# Shaping an antibody against a HigB family toxin

Our target was a HigB family toxin from a type II toxin-antitoxin system of Hymenobacter: MVIIKLQPLRDFIAAYPDARASLSQWITTVEQADWGTPNELKSVYPNASLVANDRVVFNISGNRYRLVVLIIYRVRTVFIRFIGPHSAYDQLDVATV

Our starting binder was this antibody Fv: VH: QVQLVQSGAEVKKPGSSVKVSCKASGGTSPLRTASWVRQAPGQGLEWMGWILAVTEYPNYAQKFQGRVIITADESSNTAYMELNSLKSEDTAVYYCAKDVSFLVKIGGKVRIESDPIWGQGTMVTVSS VL: DIVLTQTPLSLPVSLGDQASISCRSSQSLLNPNGNTYLHWYLQKPGQSPKLLIYKVSNRASGVPDRFSGSGSGTDFTLKISRVEAEDLGVYFCSQSYSFSAKTFGAGTKLELK

The two are predicted to dock like this:
């Protein structure tokens, strides 16, 4: 998969250094992946939440952080929509971010 | 067009350290990953580790854990490998390599494929 | 760590011969995503290694069709249908199944008899 604009993840790691290992592993896994369908993603990340409007929510560093992406499977592209602590995520409309 | 240019050859004494640089040039894309591989004279390839430059997160081969430090500076498009407590067995050519992103045709879909790029190699000689 | 065992370690040939090189992995390289992360490199004398075949059977850019890769799971083969002088060198298999612990085979030297 191709991840569009990694800078938000770099900025998040600067603010939350304990996310570095988890986000690095996530970036590596996603860039090596060839997901054509949501089911293929779920085979690797069974705890990821599939949400409306092709959003996917990942747990990062256990339950501490949420990562929301938009995935266009036909072109193997992933857009970062939100990264933040669990409390900030709870205020979010995931389907529209 | 992208090239990985490594620092020059070094002669080191046992017990010292060496730091090899690897700069990506000739392209518009930043260095995303850098792998380090060594080859002793007349021997095979030995993977040492790699780094994800955007997060500055390294992964080390178990053999080198505790002796190798891999870093990256995204602003200068440069990766570094430092090997500590050098021994004569560490005499080798040290290569940096950019990891591949594969684009392959699957059921009529086309994805961008890029070949891996290797640096020219840096000879490190460890002798008393 | 994933051990890759290459056979033979030396393969003397005449030009025009067919050549075959084996790589065996200590564990399956088949990912749940359906990809198998086994690659082949060629290192010509005095040069850096170059990618030849990726994910078992896919030829890298500019690699002639006389090179083919096959295999699955733990057993893989590189074939050269007609060896040319430019094919001489050392062939390495490599695995990237484990992103934190990539490894190489010991190499197979393709050389003239």
């Amino acid at each position: 998969m191709v991840i569009i604009k990694l800078q938000p993840l770099r900025d998040f790691i600067a603010a939350y250094p304990d996310a570095r290992a988890s986000l690095s592993q996530w970036i590596t896994t996603v860039e090596q992946a060839d997901w054509g369908t949501p089911n293929e993603l779920k085979s690797v990340y069974p705890n990821a939440s599939l949400v409306a409007n092709d959003r996917v929510v990942f747990n990062i560093s256990g339950n501490r952080y949420r990562l929301v992406v938009l995935i266009i499977y036909r072109v193997r592209t992933v857009f970062i929509r939100f990264i933040g602590p669990h409390s900030a995520y709870d205020q979010l409309d995931v389907a529209t971010v | 067009q992208v090239q990985l240019v490594q620092s020059g050859a070094e002669v080191k004494k046992p017990g010292s350290s060496v730091k090899v640089s690897c700069k990506a040039s000739g392209g518009t894309s930043p260095l995303r990953t850098a792998s380090w591989v060594r080859q002793a004279p007349g021997q095979g390839l030995e993977w040492m580790g790699w780094i994800l430059a955007v997060t500055e997160y390294p992964n080390y081969a178990q053999k080198f854990q505790g002796r190798v430090i891999i870093t990256a500076d995204e602003s200068s498009n440069t990766a570094y490998m430092e090997l500590n407590s050098l021994k004569s067995e560490d005499t080798a050519v040290y290569y940096c390599a950019k990891d591949v992103s594969f684009l392959v045709k699957i059921g009529g879909k086309v994805r961008i494929e890029s070949d891996p790029i290797w640096g020219q190699g840096t000879m490190v000689t460890v002798s008393s | 760590d994933i051990v890759l065992t290459q056979t033979p370690l030396s393969l003397p040939v005449s030009l025009g011969d067919q050549a075959s090189i084996s790589c065996r992995s200590s564990q399956s390289l088949l990912n749940p995503n359906g990809n198998t992360y086994l690659h082949w490199y060629l290192q010509k004398p005095g040069q850096s290694p170059k990618l030849l075949i990726y994910k078992v059977s896919n030829r890298a850019s500019g690699v002639p069709d006389r090179f083919s890769g096959s295999g699955s799971g733990t057993d893989f083969t590189l074939k050269i249908s007609r060896v040319e002088a430019e094919d001489l060198g050392v062939y390495f298999c490599s695995q990237s199944y484990s992103f934190s612990a990539k490894t190489f085979g010991a190499g197979t030297k393709l050389e003239l008899k």

Residues are numbered sequentially along each chain, and antibody residues are labelled heavy-chain or light-chain. Every structure and binding outcome here was computed, and none was measured.

The site centred on a helical face of the toxin. Heavy-chain W50, L52, V54, T55 and Y57, all in CDR-H2, covered target L6, I13, R20, A21, S24, I27 and T28. Heavy-chain R32 and E74 formed salt bridges with target E31 and R10, while light-chain Y37 and F99 met target Q32 and T28.

## 1. Heavy-chain T55I

We began by swapping in heavy-chain T55I, and the binder ended up much weaker in the prediction. The threonine had packed against target I13 and S24, hydrogen bonding to S24 and, through backbone, to R20. The mutant could not be placed reliably. Isoleucine is larger and lacks the hydroxyl, so it probably suited this partly polar spot poorly. The starting design remained the running best.

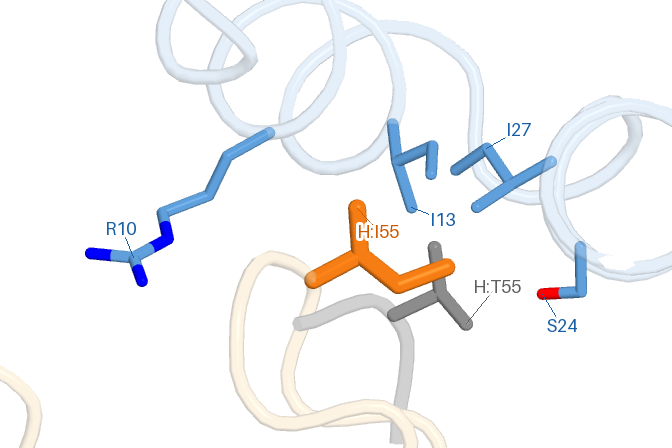
Heavy-chain T55I near target R10, I13, S24 and I27, with the old side chain gray, the new one orange and target residues blue. Throughout, dashed lines are the polar contacts of just the one model drawn; the discussion ignores those that don't recur across predictions.

## 2. Heavy-chain Y57R

For heavy-chain Y57R, the predicted outcome was a large loss of affinity. The tyrosine had lain against target R20, A21 and S24, and with arginine no dependable pose emerged. Losing a broad ring and adding positive charge beside target R20 could both have hurt. Tyrosine stayed.

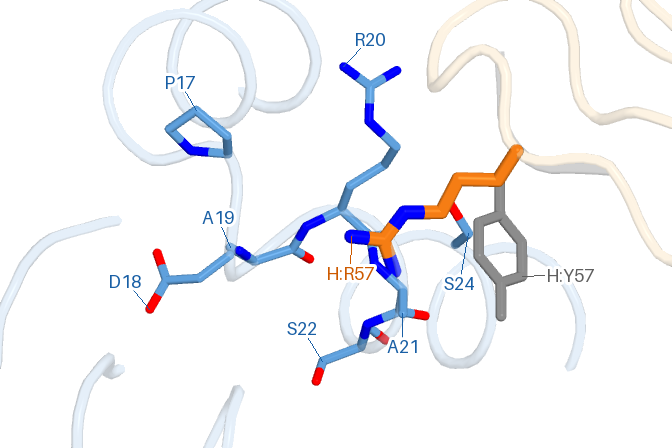
Heavy-chain Y57R, laid onto the earlier pose, beside target R20, A21, S24 and their neighbours.

## 3. Light-chain N33D

The light-chain N33D mutant had higher predicted affinity than the running best, and replaced it. This CDR-L1 residue went from grazing target Q32 and A33 to grazing W35 and V44 as the antibody shifted position. Such faint contacts did not explain the gain.

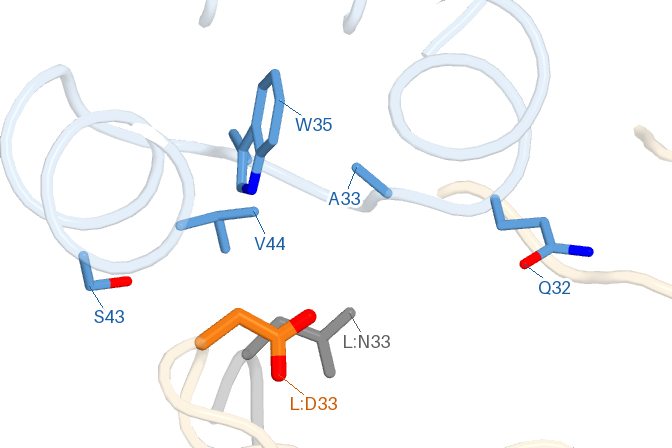
Light-chain N33D with target Q32, A33, W35, S43 and V44.

## 4. Heavy-chain Y57Q and V110W

With heavy-chain Y57Q and V110W, affinity was expected to fall steeply, and we kept neither. Glutamine replaced the ring on target R20, A21 and S24, while tryptophan added bulk where a CDR-H3 valine had brushed target R76. The model found no convincing pose, and either mutation could have been responsible.

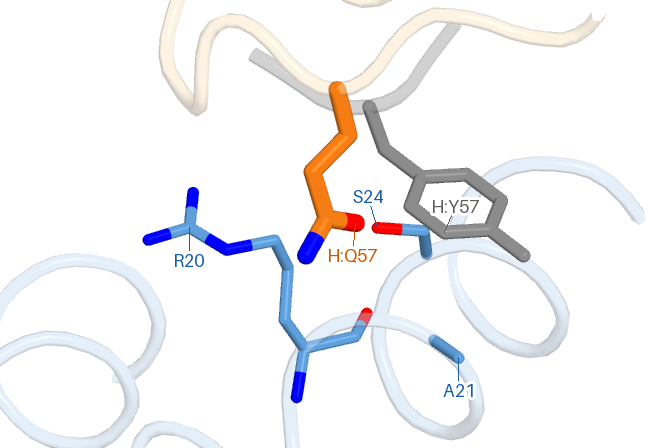
Heavy-chain Y57Q, laid onto the earlier pose, with target R20, A21 and S24.

## 5. Heavy-chain Y57D and L103I

Once heavy-chain Y57D and L103I were made, the binder was predicted to bind far worse, so both were dropped. Aspartate might have paired with target R20, but it offered little of the tyrosine's packing surface. Isoleucine reshaped a CDR-H3 contact with target V2. The pose was again too uncertain to show which mattered.

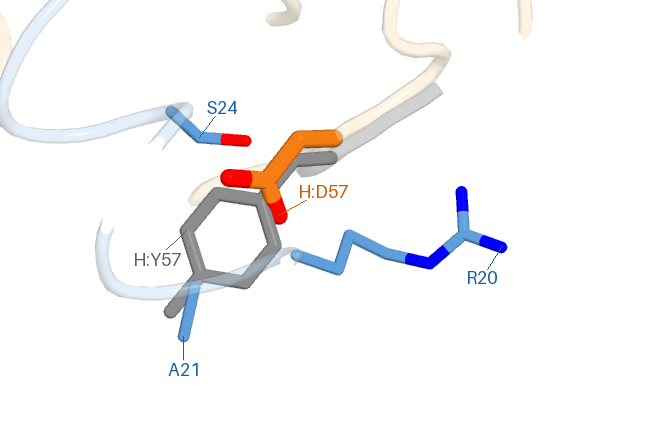
Heavy-chain Y57D, laid onto the earlier pose, with target R20, A21 and S24.

## 6. Heavy-chain T55E and light-chain D33Y

With heavy-chain T55E and light-chain D33Y, the modelled interaction suffered badly, and the running best stood. Glutamate put a long, charged side chain where threonine had fitted against target I13 and S24. Tyrosine enlarged a residue that had only skimmed target W35 and V44. No trustworthy pose resulted, although the earlier T55I mutant made the threonine's loss a plausible cause.

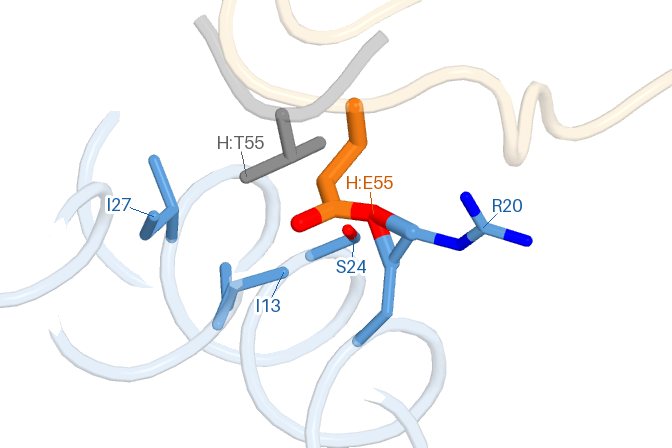
Heavy-chain T55E with target I13, R20, S24 and I27.

## 7. Heavy-chain S101Y and S114H

We swapped in heavy-chain S101Y and S114H, and the binder ended up stronger in the prediction, becoming the running best. Neither CDR-H3 serine had held a steady contact, nor did the histidine, but the tyrosine reached target E31 and Q32. Heavy-chain R111 and I112 also settled against target D34, the arginine forming a salt bridge. The ring may have steadied the loop, though the two mutations were not tested separately.

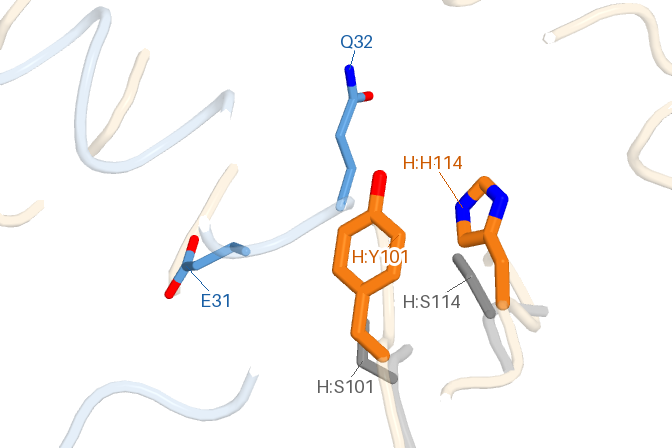
Heavy-chain S101Y and S114H, with target E31 and Q32.

## 8. Heavy-chain R32N and I112D

For heavy-chain R32N and I112D, the prediction was a large loss of affinity, and we discarded both. In CDR-H1, asparagine gave up the arginine's salt bridge to target E31 and its packing on L6. Aspartate hydrogen bonded to the backbone of target M1 and kept a backbone bond to D34, but lost the isoleucine's packing on M1, D34 and R76. It also put negative charge beside D34, so both mutations looked costly.

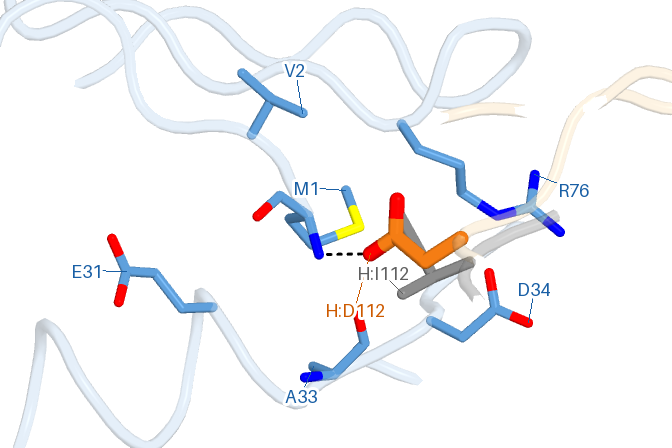
Heavy-chain I112D with target M1, V2, E31, A33, D34 and R76.

## 9. Heavy-chain A53V, L103P and K105L, and light-chain F99W

The mutant combining heavy-chain A53V, L103P and K105L with light-chain F99W showed higher predicted affinity, and all four went forward. The larger CDR-L3 ring added target S24 to its contacts with Q25 and T28. Proline kept the packing on target V2, while heavy-chain positions 53 and 105 still had no steady contact. Elsewhere, heavy-chain V54 met target R10, heavy-chain V110 met R76, and light-chain S96 hydrogen bonded to Q32. We could not credit any single mutation.

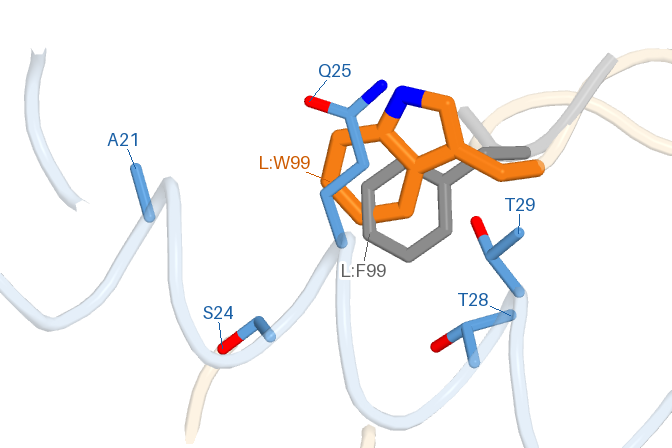
Light-chain F99W with target A21, S24, Q25, T28 and T29.

## 10. Heavy-chain I112H

With heavy-chain I112H alone, affinity was expected to drop sharply. Histidine still lay against target R76, but lost the packing on M1 and D34 and the backbone hydrogen bond to D34. Other CDR-H3 contacts, with target V2, E31 and V75, went too. This suggested that the branched, nonpolar isoleucine seated much of the loop, and it stayed.

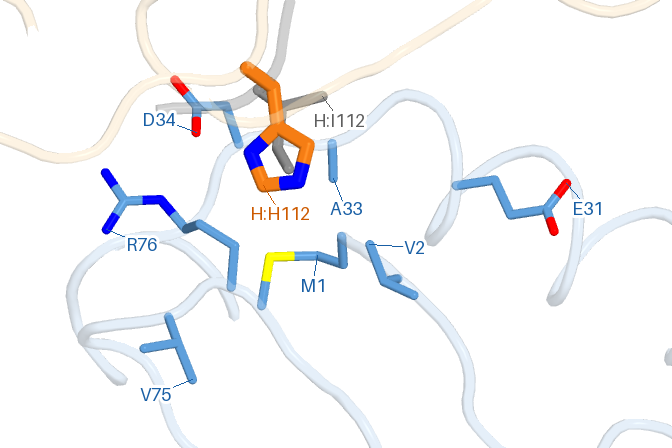
Heavy-chain I112H with target M1, V2, E31, A33, D34, V75 and R76.

## 11. Heavy-chain P58T and V110I

When heavy-chain P58T and V110I were made, the binder was predicted to bind better, giving a new running best. Isoleucine preserved the valine's packing on target V75 and R76, and a backbone hydrogen bond to R76 appeared, although light-chain W99 lost touch with target T28. The extra carbon may have improved the fit. Heavy-chain position 58 made no steady contact before or after, but could have acted indirectly.

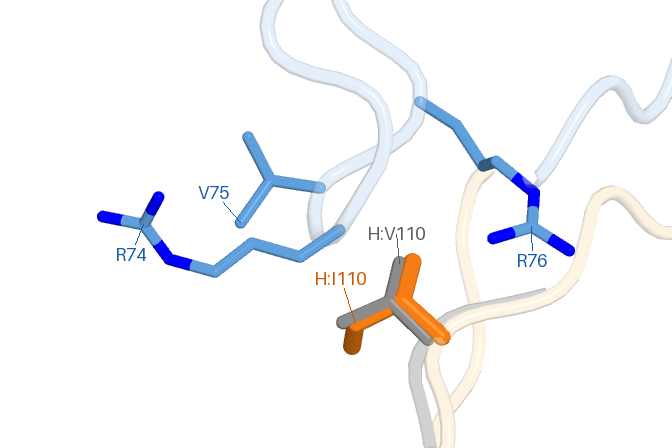
Heavy-chain V110I with target R74, V75 and R76.

## 12. Heavy-chain Y101F and light-chain W99Q

With heavy-chain Y101F and light-chain W99Q, the computed interaction suffered, and neither was kept. Phenylalanine still covered target E31 and Q32 but, lacking a hydroxyl, lost the hydrogen bond to Q32. Glutamine gave up the tryptophan's packing on target S24 and Q25, merely brushing T28 and Q32. Either loss could have mattered.

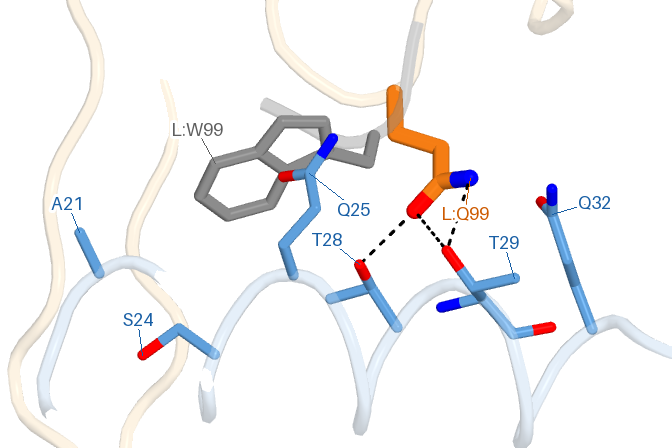
Light-chain W99Q with target A21, S24, Q25, T28, T29 and Q32.

## 13. Heavy-chain Y57L and R111N

Swapping in heavy-chain Y57L and R111N left a much weaker predicted binder, which we set aside. Leucine held onto target R20 and S24 but no longer reached A21. Asparagine, short and neutral, lost the salt bridge and packing with target D34. Removing the arginine's positive charge from beside target R76 apparently did not compensate.

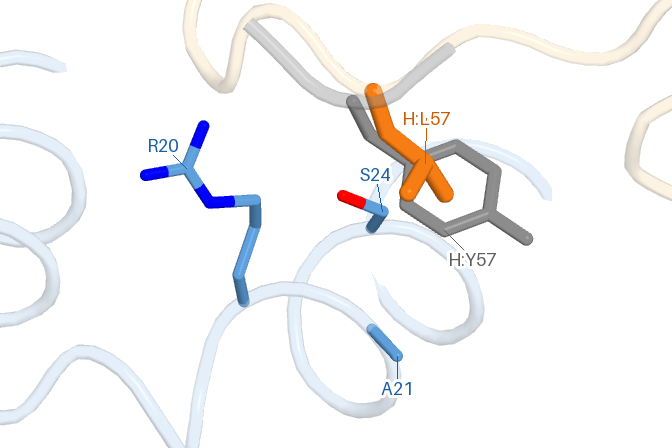
Heavy-chain Y57L with target R20, A21 and S24.

## 14. Heavy-chain K109R and light-chain P32K

For heavy-chain K109R and light-chain P32K, the predicted outcome was essentially no change in affinity, so the running best stood. Heavy-chain position 109 had no steady contact either way. The light-chain lysine only grazed target S43 and V44, losing the backbone hydrogen bond to S43. Heavy-chain Y101 also lost its bond to target Q32, while heavy-chain R32 gained packing on L6. Those two hydrogen bonds therefore seemed dispensable here.

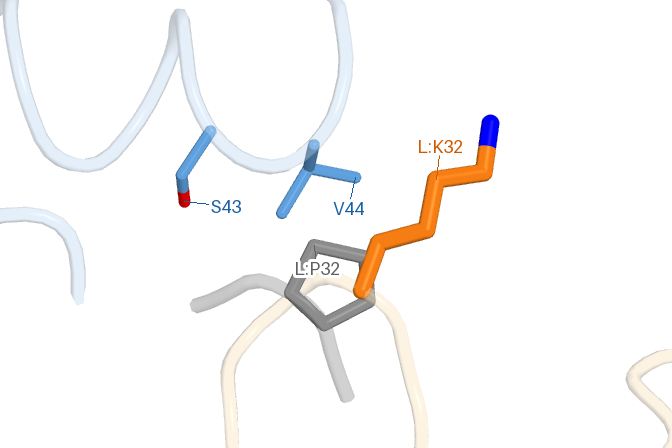
Light-chain P32K with target S43 and V44.

## 15. Heavy-chain V54I

The heavy-chain V54I mutant had predicted affinity similar to the running best. Both side chains packed against target L6 and R10, with the same backbone hydrogen bond to R10. There seemed to be room for another carbon but no reward for it, so valine stayed.

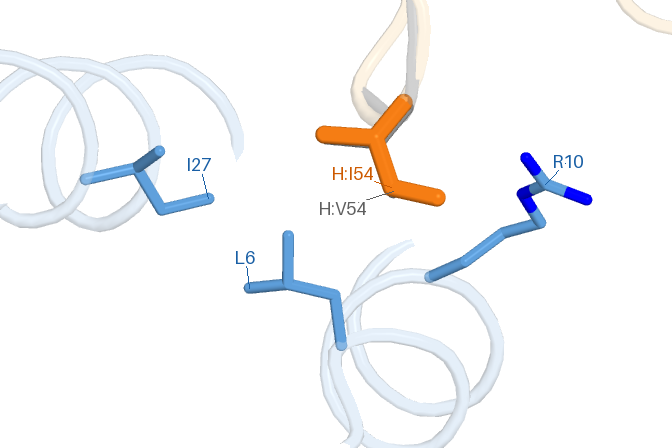
Heavy-chain V54I with target L6, R10 and I27.

## 16. Heavy-chain E56D, Y101K and R111K, and light-chain P32G

With heavy-chain E56D, Y101K and R111K plus light-chain P32G, affinity was expected to fall a long way, and none went forward. The aspartate still skimmed target R20, and the glycine kept the backbone bond to S43. The lysines looked more suspect: heavy-chain K101 touched target E31 but lost Q32, and heavy-chain K111 lost the salt bridge to D34 despite keeping its charge. CDR-H3 packing on target M1 and V2 also disappeared.

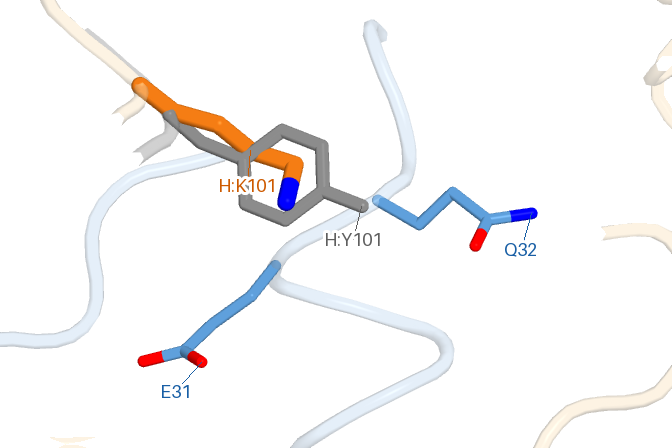
Heavy-chain Y101K with target E31 and Q32.

## 17. Heavy-chain V54I, V100T and Y101I, and light-chain T36N

When heavy-chain V54I, V100T and Y101I were combined with light-chain T36N, the binder was predicted to bind worse, and the running best held. V54I, neutral by itself, kept its contacts, and neither V100T nor T36N involved a steady one. Heavy-chain I101 only brushed target Q32. The pose shifted, bringing light-chain W99 onto target A21 but breaking packing on V2 and the salt bridge to D34. Losing the tyrosine ring was the likeliest cause.

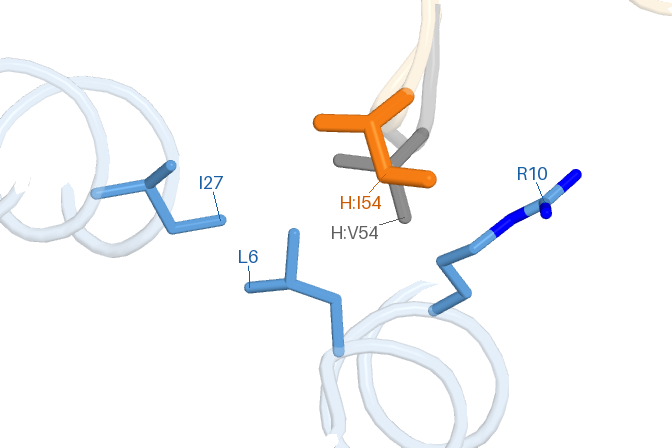
Heavy-chain V54I in this mutant, with target L6, R10 and I27.

## 18. Heavy-chain I110D and I112R

With heavy-chain I110D and I112R, the modelled interaction suffered, and both were rejected. Aspartate left target V75 and R76, while arginine only grazed M1, Q32, A33 and D34. Both positions lost their packing and backbone hydrogen bonds. Although opposite charges were nearby, neither formed a salt bridge, suggesting that nonpolar fit counted for more here.

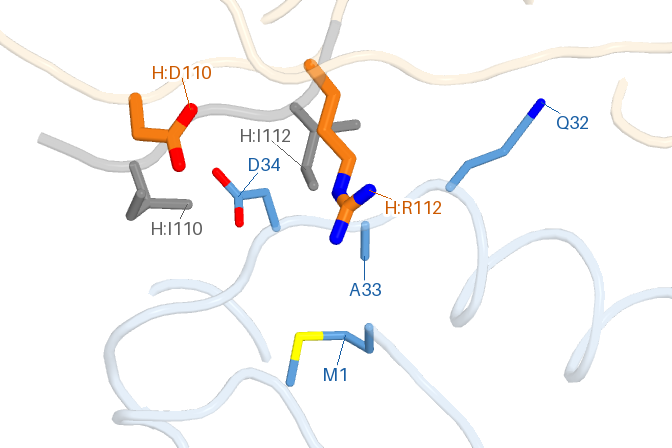
Heavy-chain I112R and I110D, with the old binder laid onto the new pose, beside target M1, Q32, A33 and D34.

## What the target wanted

The best design overall was mutant 11, with a confidently modelled interface and far better predicted binding than the start. It carried heavy-chain A53V, P58T, S101Y, L103P, K105L, V110I and S114H, with light-chain N33D and F99W.

Its sequence was: VH: QVQLVQSGAEVKKPGSSVKVSCKASGGTSPLRTASWVRQAPGQGLEWMGWILVVTEYTNYAQKFQGRVIITADESSNTAYMELNSLKSEDTAVYYCAKDVYFPVLIGGKIRIEHDPIWGQGTMVTVSS VL: DIVLTQTPLSLPVSLGDQASISCRSSQSLLNPDGNTYLHWYLQKPGQSPKLLIYKVSNRASGVPDRFSGSGSGTDFTLKISRVEAEDLGVYFCSQSYSWSAKTFGAGTKLELK

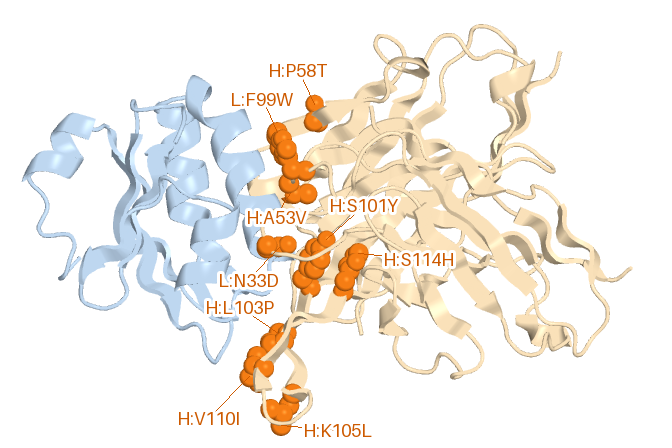
The final complex, with the target pale blue, the binder pale orange and side chains that differ from the start as orange spheres.

On the helical face, the predictions favored a small hydroxyl side chain at heavy-chain 55, by target I13 and S24, and tyrosine at heavy-chain 57, over R20 and A21. Heavy-chain 54 accepted valine or isoleucine. Heavy-chain R32 and E74 supplied salt bridges to target E31 and R10, though neither was tested alone.

In CDR-H3, they favored tyrosine at heavy-chain 101 against target E31 and Q32, arginine at 111 for D34, and branched nonpolar residues at 110 and 112 against M1, V75 and R76. Light-chain D33 helped for unclear reasons, and the best designs had tryptophan at light-chain 99, over target S24 and Q25. Much of this evidence came from combined mutations.

The predictions argued against replacing heavy-chain T55 or Y57, giving up the salt bridge to target D34, or trading the nonpolar packing at heavy-chain 110 and 112 for polar or charged side chains.